Target: DUF4224 domain-containing protein, from Rhodocyclales.

Target sequence: MTTNIVLTKDEVEALTGRHRKDAQIKALRFMGIEHRVRPDGTVAVLKAHIELVFGVSAGNPRKARRTEPNWAALDG

Starting minibinder sequence: SFMRRVRRMVARQLRGFSRLMRRLLRRQVEAAGLPLSEREKQRIIERLARRAERRYRRFMERFYIENPEELREAEAEAAAANQ

The two are predicted to dock like this:
Amino acid sequence: MTTNIVLTKDEVEALTGRHRKDAQIKALRFMGIEHRVRPDGTVAVLKAHIELVFGVSAGNPRKARRTEPNWAALDG
Amino acid sequence: SFMRRVRRMVARQLRGFSRLMRRLLRRQVEAAGLPLSEREKQRIIERLARRAERRYRRFMERFYIENPEELREAEAEAAAANQ
């Protein structure tokens, strides 16, 4: 599958309910959602982490909670 | 009242969250490659989306209760986008 592994800007807005970056980050931090702020100020969030946080992939909770993304590979 | 404003804002946000989550769940169910009918896939997606929506509602209601200034800003932002 060749899907983008990060949320689009519109998807981050849908997730956080906010347009402003700082408000998006505050909401993400509160929900415990890992993220990175790109050099252009946009927010990168992994689709897989959203699925984990909201209980979609509960097959192996030990692996799922301890997975860290390769943030350097996501910067473009 | 304050709590009515919180619940209204979170309900508004849930519409966007629900669409996002159902799309992500659909992709995950398809990627799993399980021998499921479309009806079975839809039932799984709906059940998991409802669970995700309840968790999201709980998170965001608590967020606005603990950060009431964020509620005011979110309301102002929403009003500007719709007006």

All structures and effects on binding described here were computed with a model, and none were measured.

## Step 1: F63Y

Versus the starting design, the first parent, the F63Y variant was predicted to be an equally good binder. On binder helix 2, F63 lay against target K26, A27 and F30, and tyrosine kept the same partners. The added hydroxyl apparently offered this patch nothing useful, and F63 stayed.

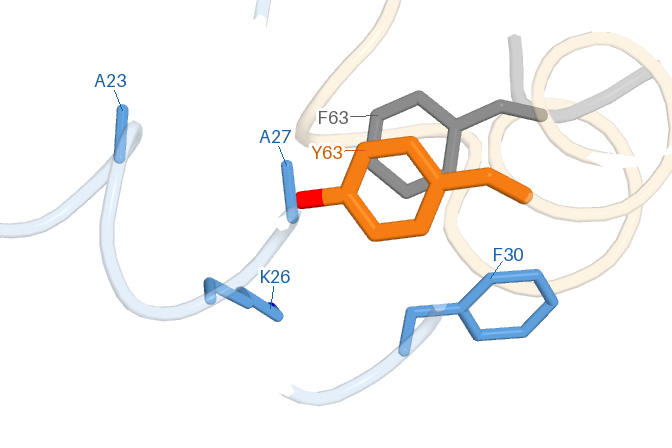
F63Y beside target A23, K26, A27 and F30, with the old side chain in gray, the new one in orange and target residues in blue. Here and below, any dashes link polar atoms that lie close in one sampled model; the text counts only contacts that most of the models share.

## Step 2: Q13S

Engineered into the parent, Q13S preserved predicted binding. Q13, on binder helix 1, rested against target G17, whereas the shorter serine only grazed the target from A14 to G17. The glutamine contact therefore seemed to contribute little. The parent was unchanged.

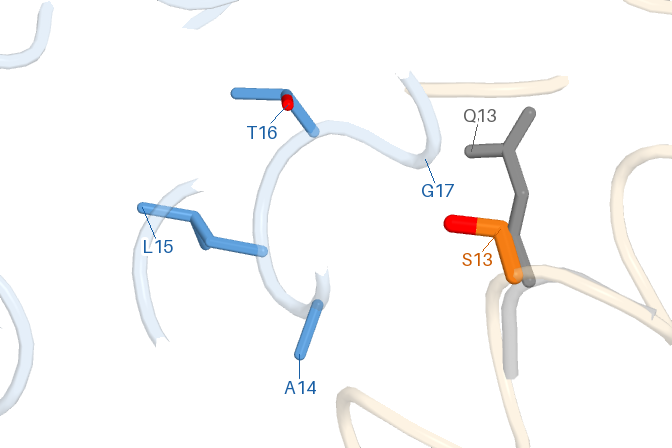
Q13S beside target A14, L15, T16 and G17.

## Step 3: R27E

R27E was evaluated next, and the variant was modelled to bind about as tightly as the parent. R27 on binder helix 1 had placed a positive charge near target K47, and glutamate turned that pairing into a salt bridge. The better charge match brought no clear gain, perhaps because water screens such surface pairs. The edit was not kept.

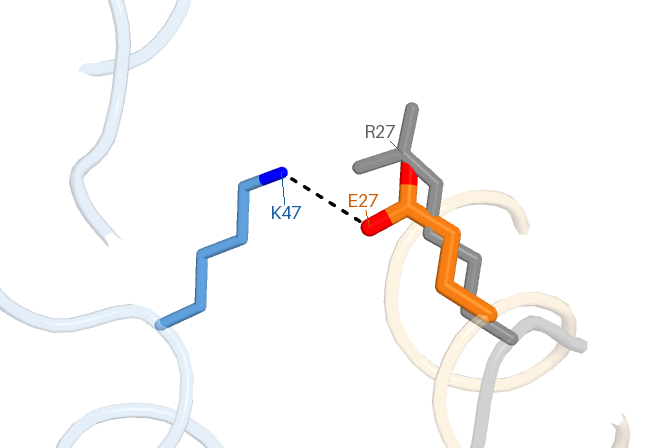
R27E beside target K47.

## Step 4: Q13L

The computed effect of Q13L was neutral for binding. Leucine met target G17 just as glutamine had. Glycine has no side chain for a hydrophobic partner to cover, which may be why leucine did no better than glutamine or serine. The binder kept Q13.

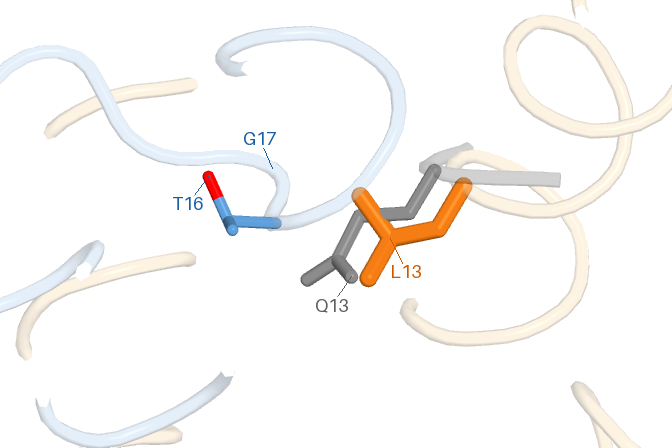
Q13L beside target T16 and G17.

## Step 5: A52L

The binder bearing A52L was predicted to engage the target far less tightly than the parent. A52 on binder helix 2 sat against target F54, and leucine reached target V56 as well. Around it, however, binder M21 moved from target F54 to I50, and binder Y56 and M60 lost their packing against target L15 and M31, respectively. The larger side chain probably wedged apart a closely fitted hydrophobic patch. The edit was dropped.

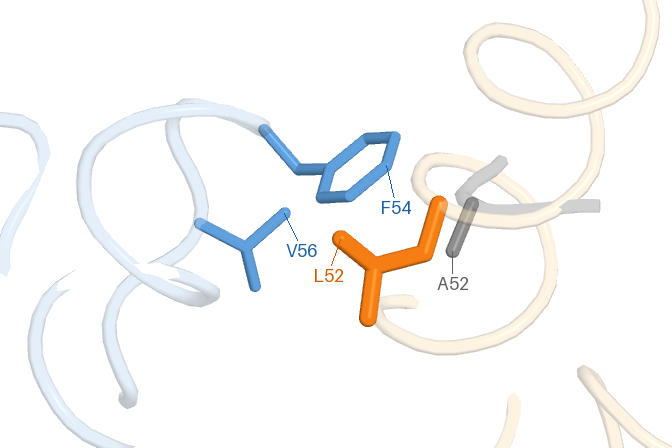
A52L beside target F54 and V56.

## Step 6: E66Q

Compared with the parent, the E66Q variant was expected to bind equally well. E66 on binder helix 2 leaned on target F30, and glutamine did the same. The two side chains have nearly the same shape, so the charge seemed unimportant to this contact. E66 was retained.

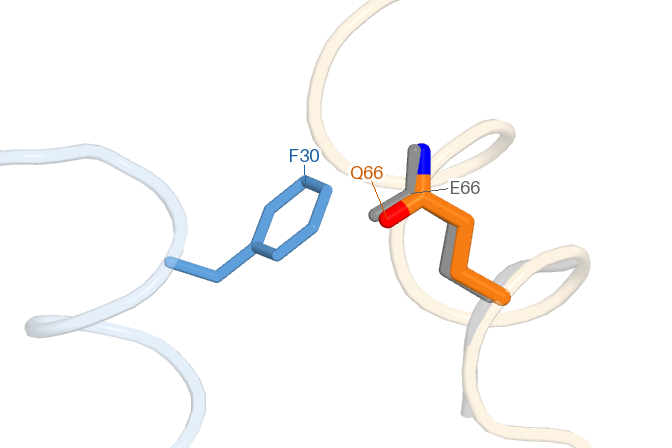
E66Q beside target F30, with the old binder laid onto the new pose.

## Step 7: A52V

Introduced into the parent, A52V loosened predicted binding. Valine kept alanine's contact with target F54 and added target V56, with no contacts changing elsewhere. The penalty was smaller than with leucine, but it suggested that even a modest increase in bulk crowded this site. The parent stood.

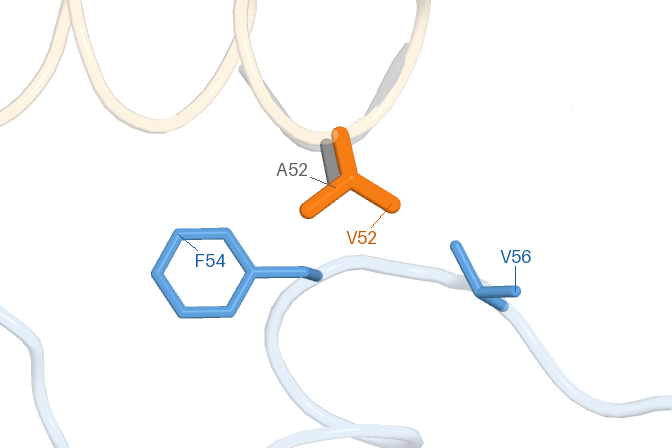
A52V beside target F54 and V56.

## Step 8: A52I

The next edit was A52I, and it gave a looser binder than the parent in the prediction. Isoleucine also touched both F54 and V56 of the target, while binder M21 again traded target F54 for I50 and binder L24 came away from target I50. Leucine, valine and isoleucine had each added a hydrophobic contact and fared worse, so close approach to target F54 probably mattered more than extra surface. A52 stayed.

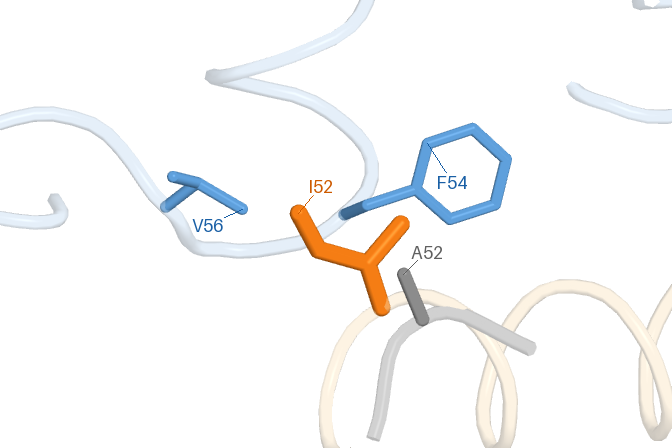
A52I beside target F54 and V56.

## Step 9: F17R

The predicted effect of F17R was strongly unfavorable for binding. F17 on binder helix 1 had nestled against target L15 and F54. With arginine there, the binder could not be placed reliably on the target, so no new contacts could be read. The likely cause was the loss of an aromatic anchor, together with the cost of putting a charge into a nonpolar patch. The edit was discarded.

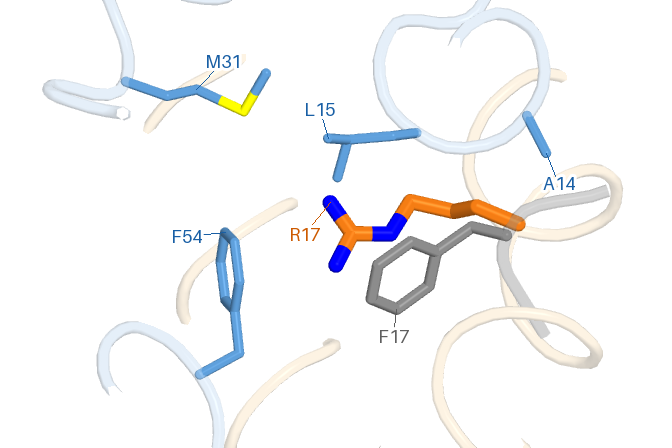
F17R with target A14, L15, M31 and F54.

## Step 10: F59L

The binder carrying F59L was modelled to engage the target more tightly than the parent. On binder helix 2, leucine contacted target M31 and F54, as phenylalanine had. Binder M21 also picked up target V56, and binder Q28 formed a hydrogen bond to target E51, but both contacts had appeared in neutral steps and hardly explained the gain. The smaller, still hydrophobic side chain may simply have fitted better against target M31 and F54. The F59L variant became the parent.

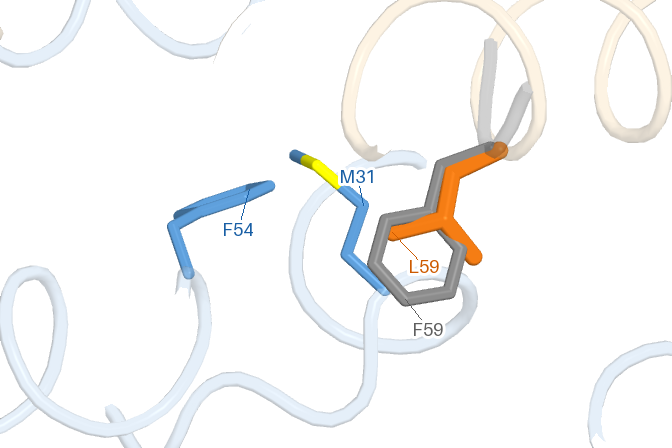
F59L beside target M31 and F54, with the old binder laid onto the new pose.

## Step 11: A74S

Versus the new parent, the A74S variant was predicted to be a comparable binder. A74 on binder helix 3 sat against target R18, which serine only brushed. The hydroxyl gained no hydrogen bond to the target, and weakening the original contact seemed to cost little. The edit was not carried forward.

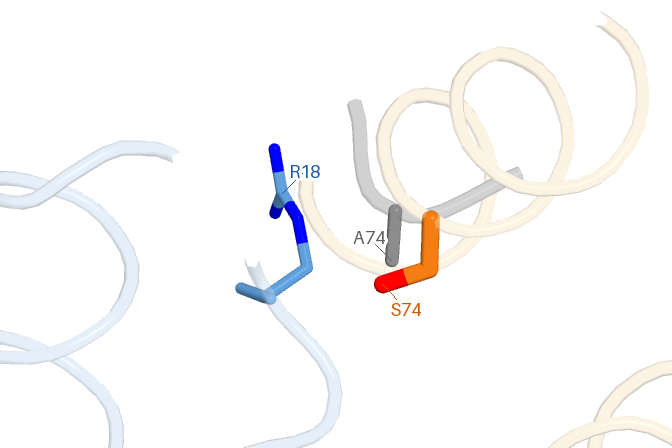
A74S beside target R18.

## Step 12: L48I

Built into the parent, L48I left computed binding about where it was. L48 on binder helix 2 only skimmed target G55 and V56, while isoleucine settled against V56. Meanwhile binder M21 shifted from target F54 to I50. These changes may have offset each other or been too minor to matter, and L48 remained.

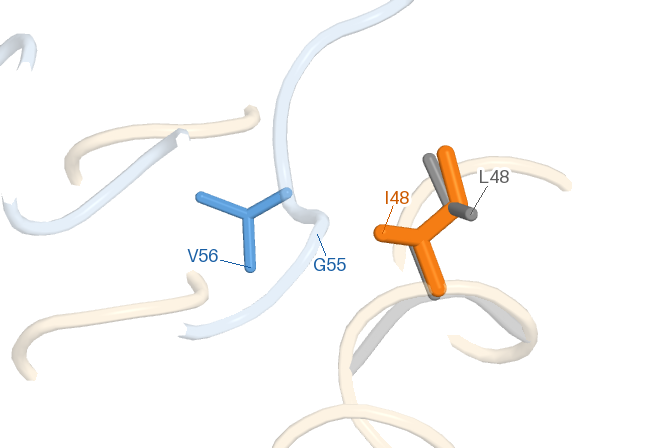
L48I beside target G55 and V56, with the old binder laid onto the new pose.

## Step 13: L24Y

L24Y was evaluated, and the resulting binder was expected to bind more loosely than the parent. L24 on binder helix 1 lay against target K47 and I50. Tyrosine lay against target K47 and E51 instead, making hydrogen bonds to the K47 backbone and to E51. Such bonds must compete with water, and they probably did not repay the lost hydrophobic contact with target I50. The edit was dropped.

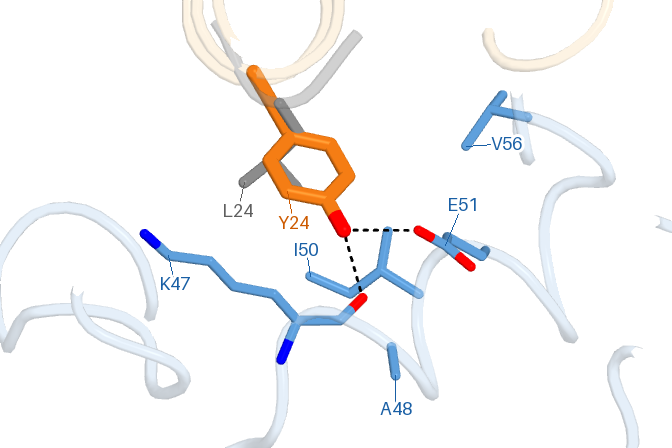
L24Y with target K47, A48, I50, E51 and V56.

## Step 14: F63W

For F63W, the modelled effect on binding was neutral. Tryptophan covered target K26, A27 and F30, like phenylalanine and tyrosine before it. Binder L59 gained contact with target F30, while binder Y56 and E66 lost target M31 and F30, respectively. A larger ring seemed only to reshuffle the nearby packing, and the parent was kept.

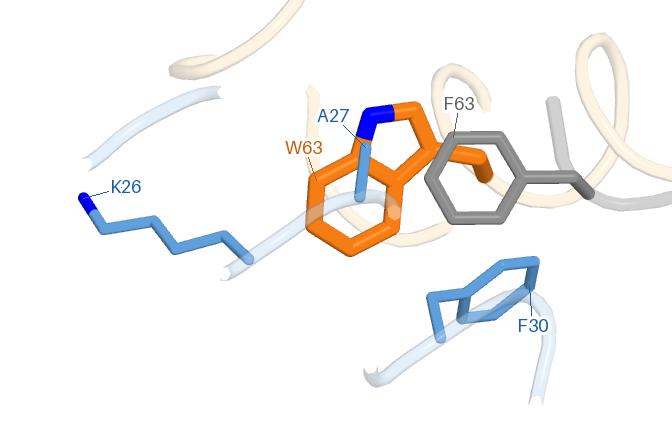
F63W beside target K26, A27 and F30.

## Step 15: F63I

The binder bearing F63I was predicted to hold the target more tightly than the parent. Isoleucine gave up target K26 and A27, kept F30 and reached M31. Binder N67 and E70 replaced binder R62 and E66 against target F30, and E70 also settled against target K26. Farther off, binder M21 lost target F54.

None of the aromatic residues at binder position 63 had packed against target M31. A compact, branched side chain may have suited the nonpolar F30 and M31 surface better and let the start of binder helix 3 close in. F63I was carried forward alongside F59L.

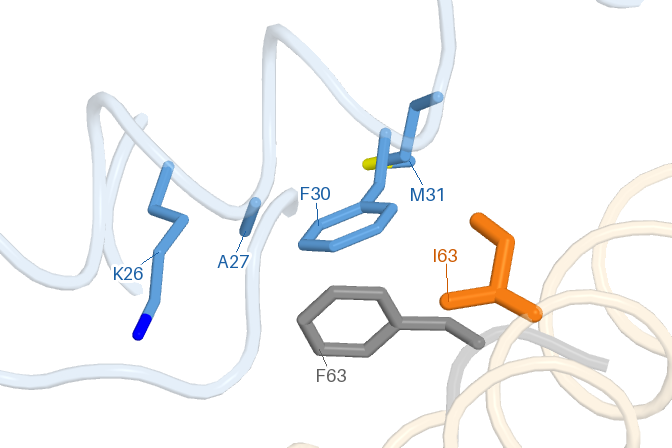
F63I beside target K26, A27, F30 and M31.

## Step 16: Q13N

Against this parent, the Q13N variant was computed to be an equally good binder. The shorter asparagine lost glutamine's packing against target G17 and made only glancing contact with target A14, T16 and G17. As with serine and leucine, the side chain here appeared to matter little, and the edit was not kept.

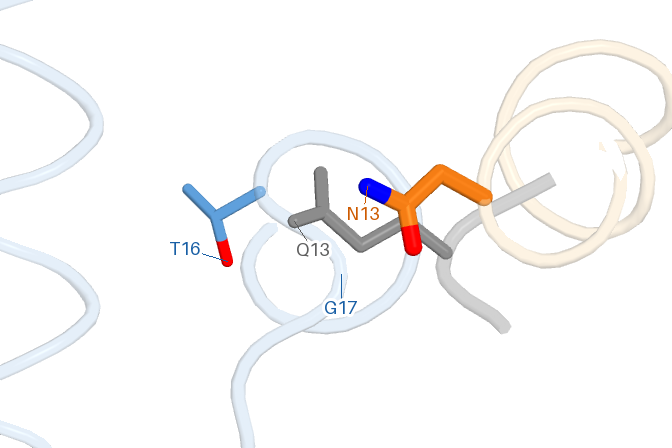
Q13N beside target T16 and G17.

## Final design

The best design was F59L/F63I, predicted to bind far better than the starting design and modelled with a confident interface.

Final sequence: SFMRRVRRMVARQLRGFSRLMRRLLRRQVEAAGLPLSEREKQRIIERLARRAERRYRRLMERIYIENPEELREAEAEAAAANQ

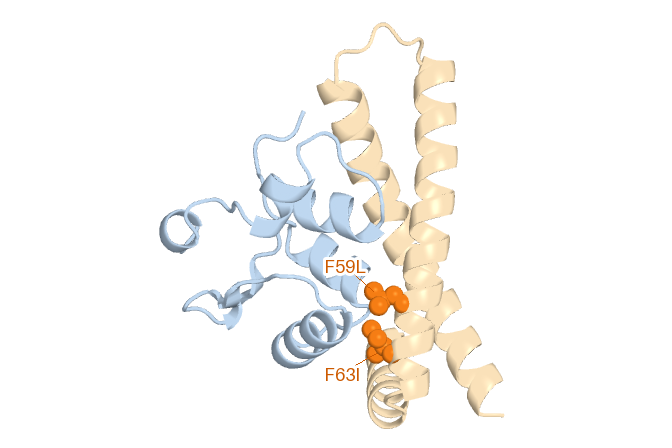
The final complex, with the target in pale blue, the binder in pale orange and the F59L/F63I side chains as orange spheres.

## What the target wanted from a binder

The predictions favored closely fitted nonpolar side chains over target L15, F30, M31, I50, F54 and V56. On binder helix 2, that meant medium-sized aliphatic residues in place of rings at 59 and 63, with L59 against target M31 and F54 and I63 against target F30 and M31. It also meant keeping binder position 52 as small as alanine. On binder helix 1, they favored retaining F17 against target L15 and F54, and L24 against target K47 and I50.

Other contacts were present in both the starting and final models but were never tested by an edit. Binder R55 and Y56 made hydrogen bonds to the backbone of target V53 and L15, respectively, and both lay against target F54. Binder R23, E70 and E77 formed salt bridges with target E11, K26 and R18, in that order.

The edits tried at binder positions 13, 27, 48, 66 and 74 made little predicted difference, even when they created a salt bridge. The predictions argued against added bulk at 52, arginine in place of the ring at 17, and trading hydrophobic packing at 24 for tyrosine's hydrogen bonds.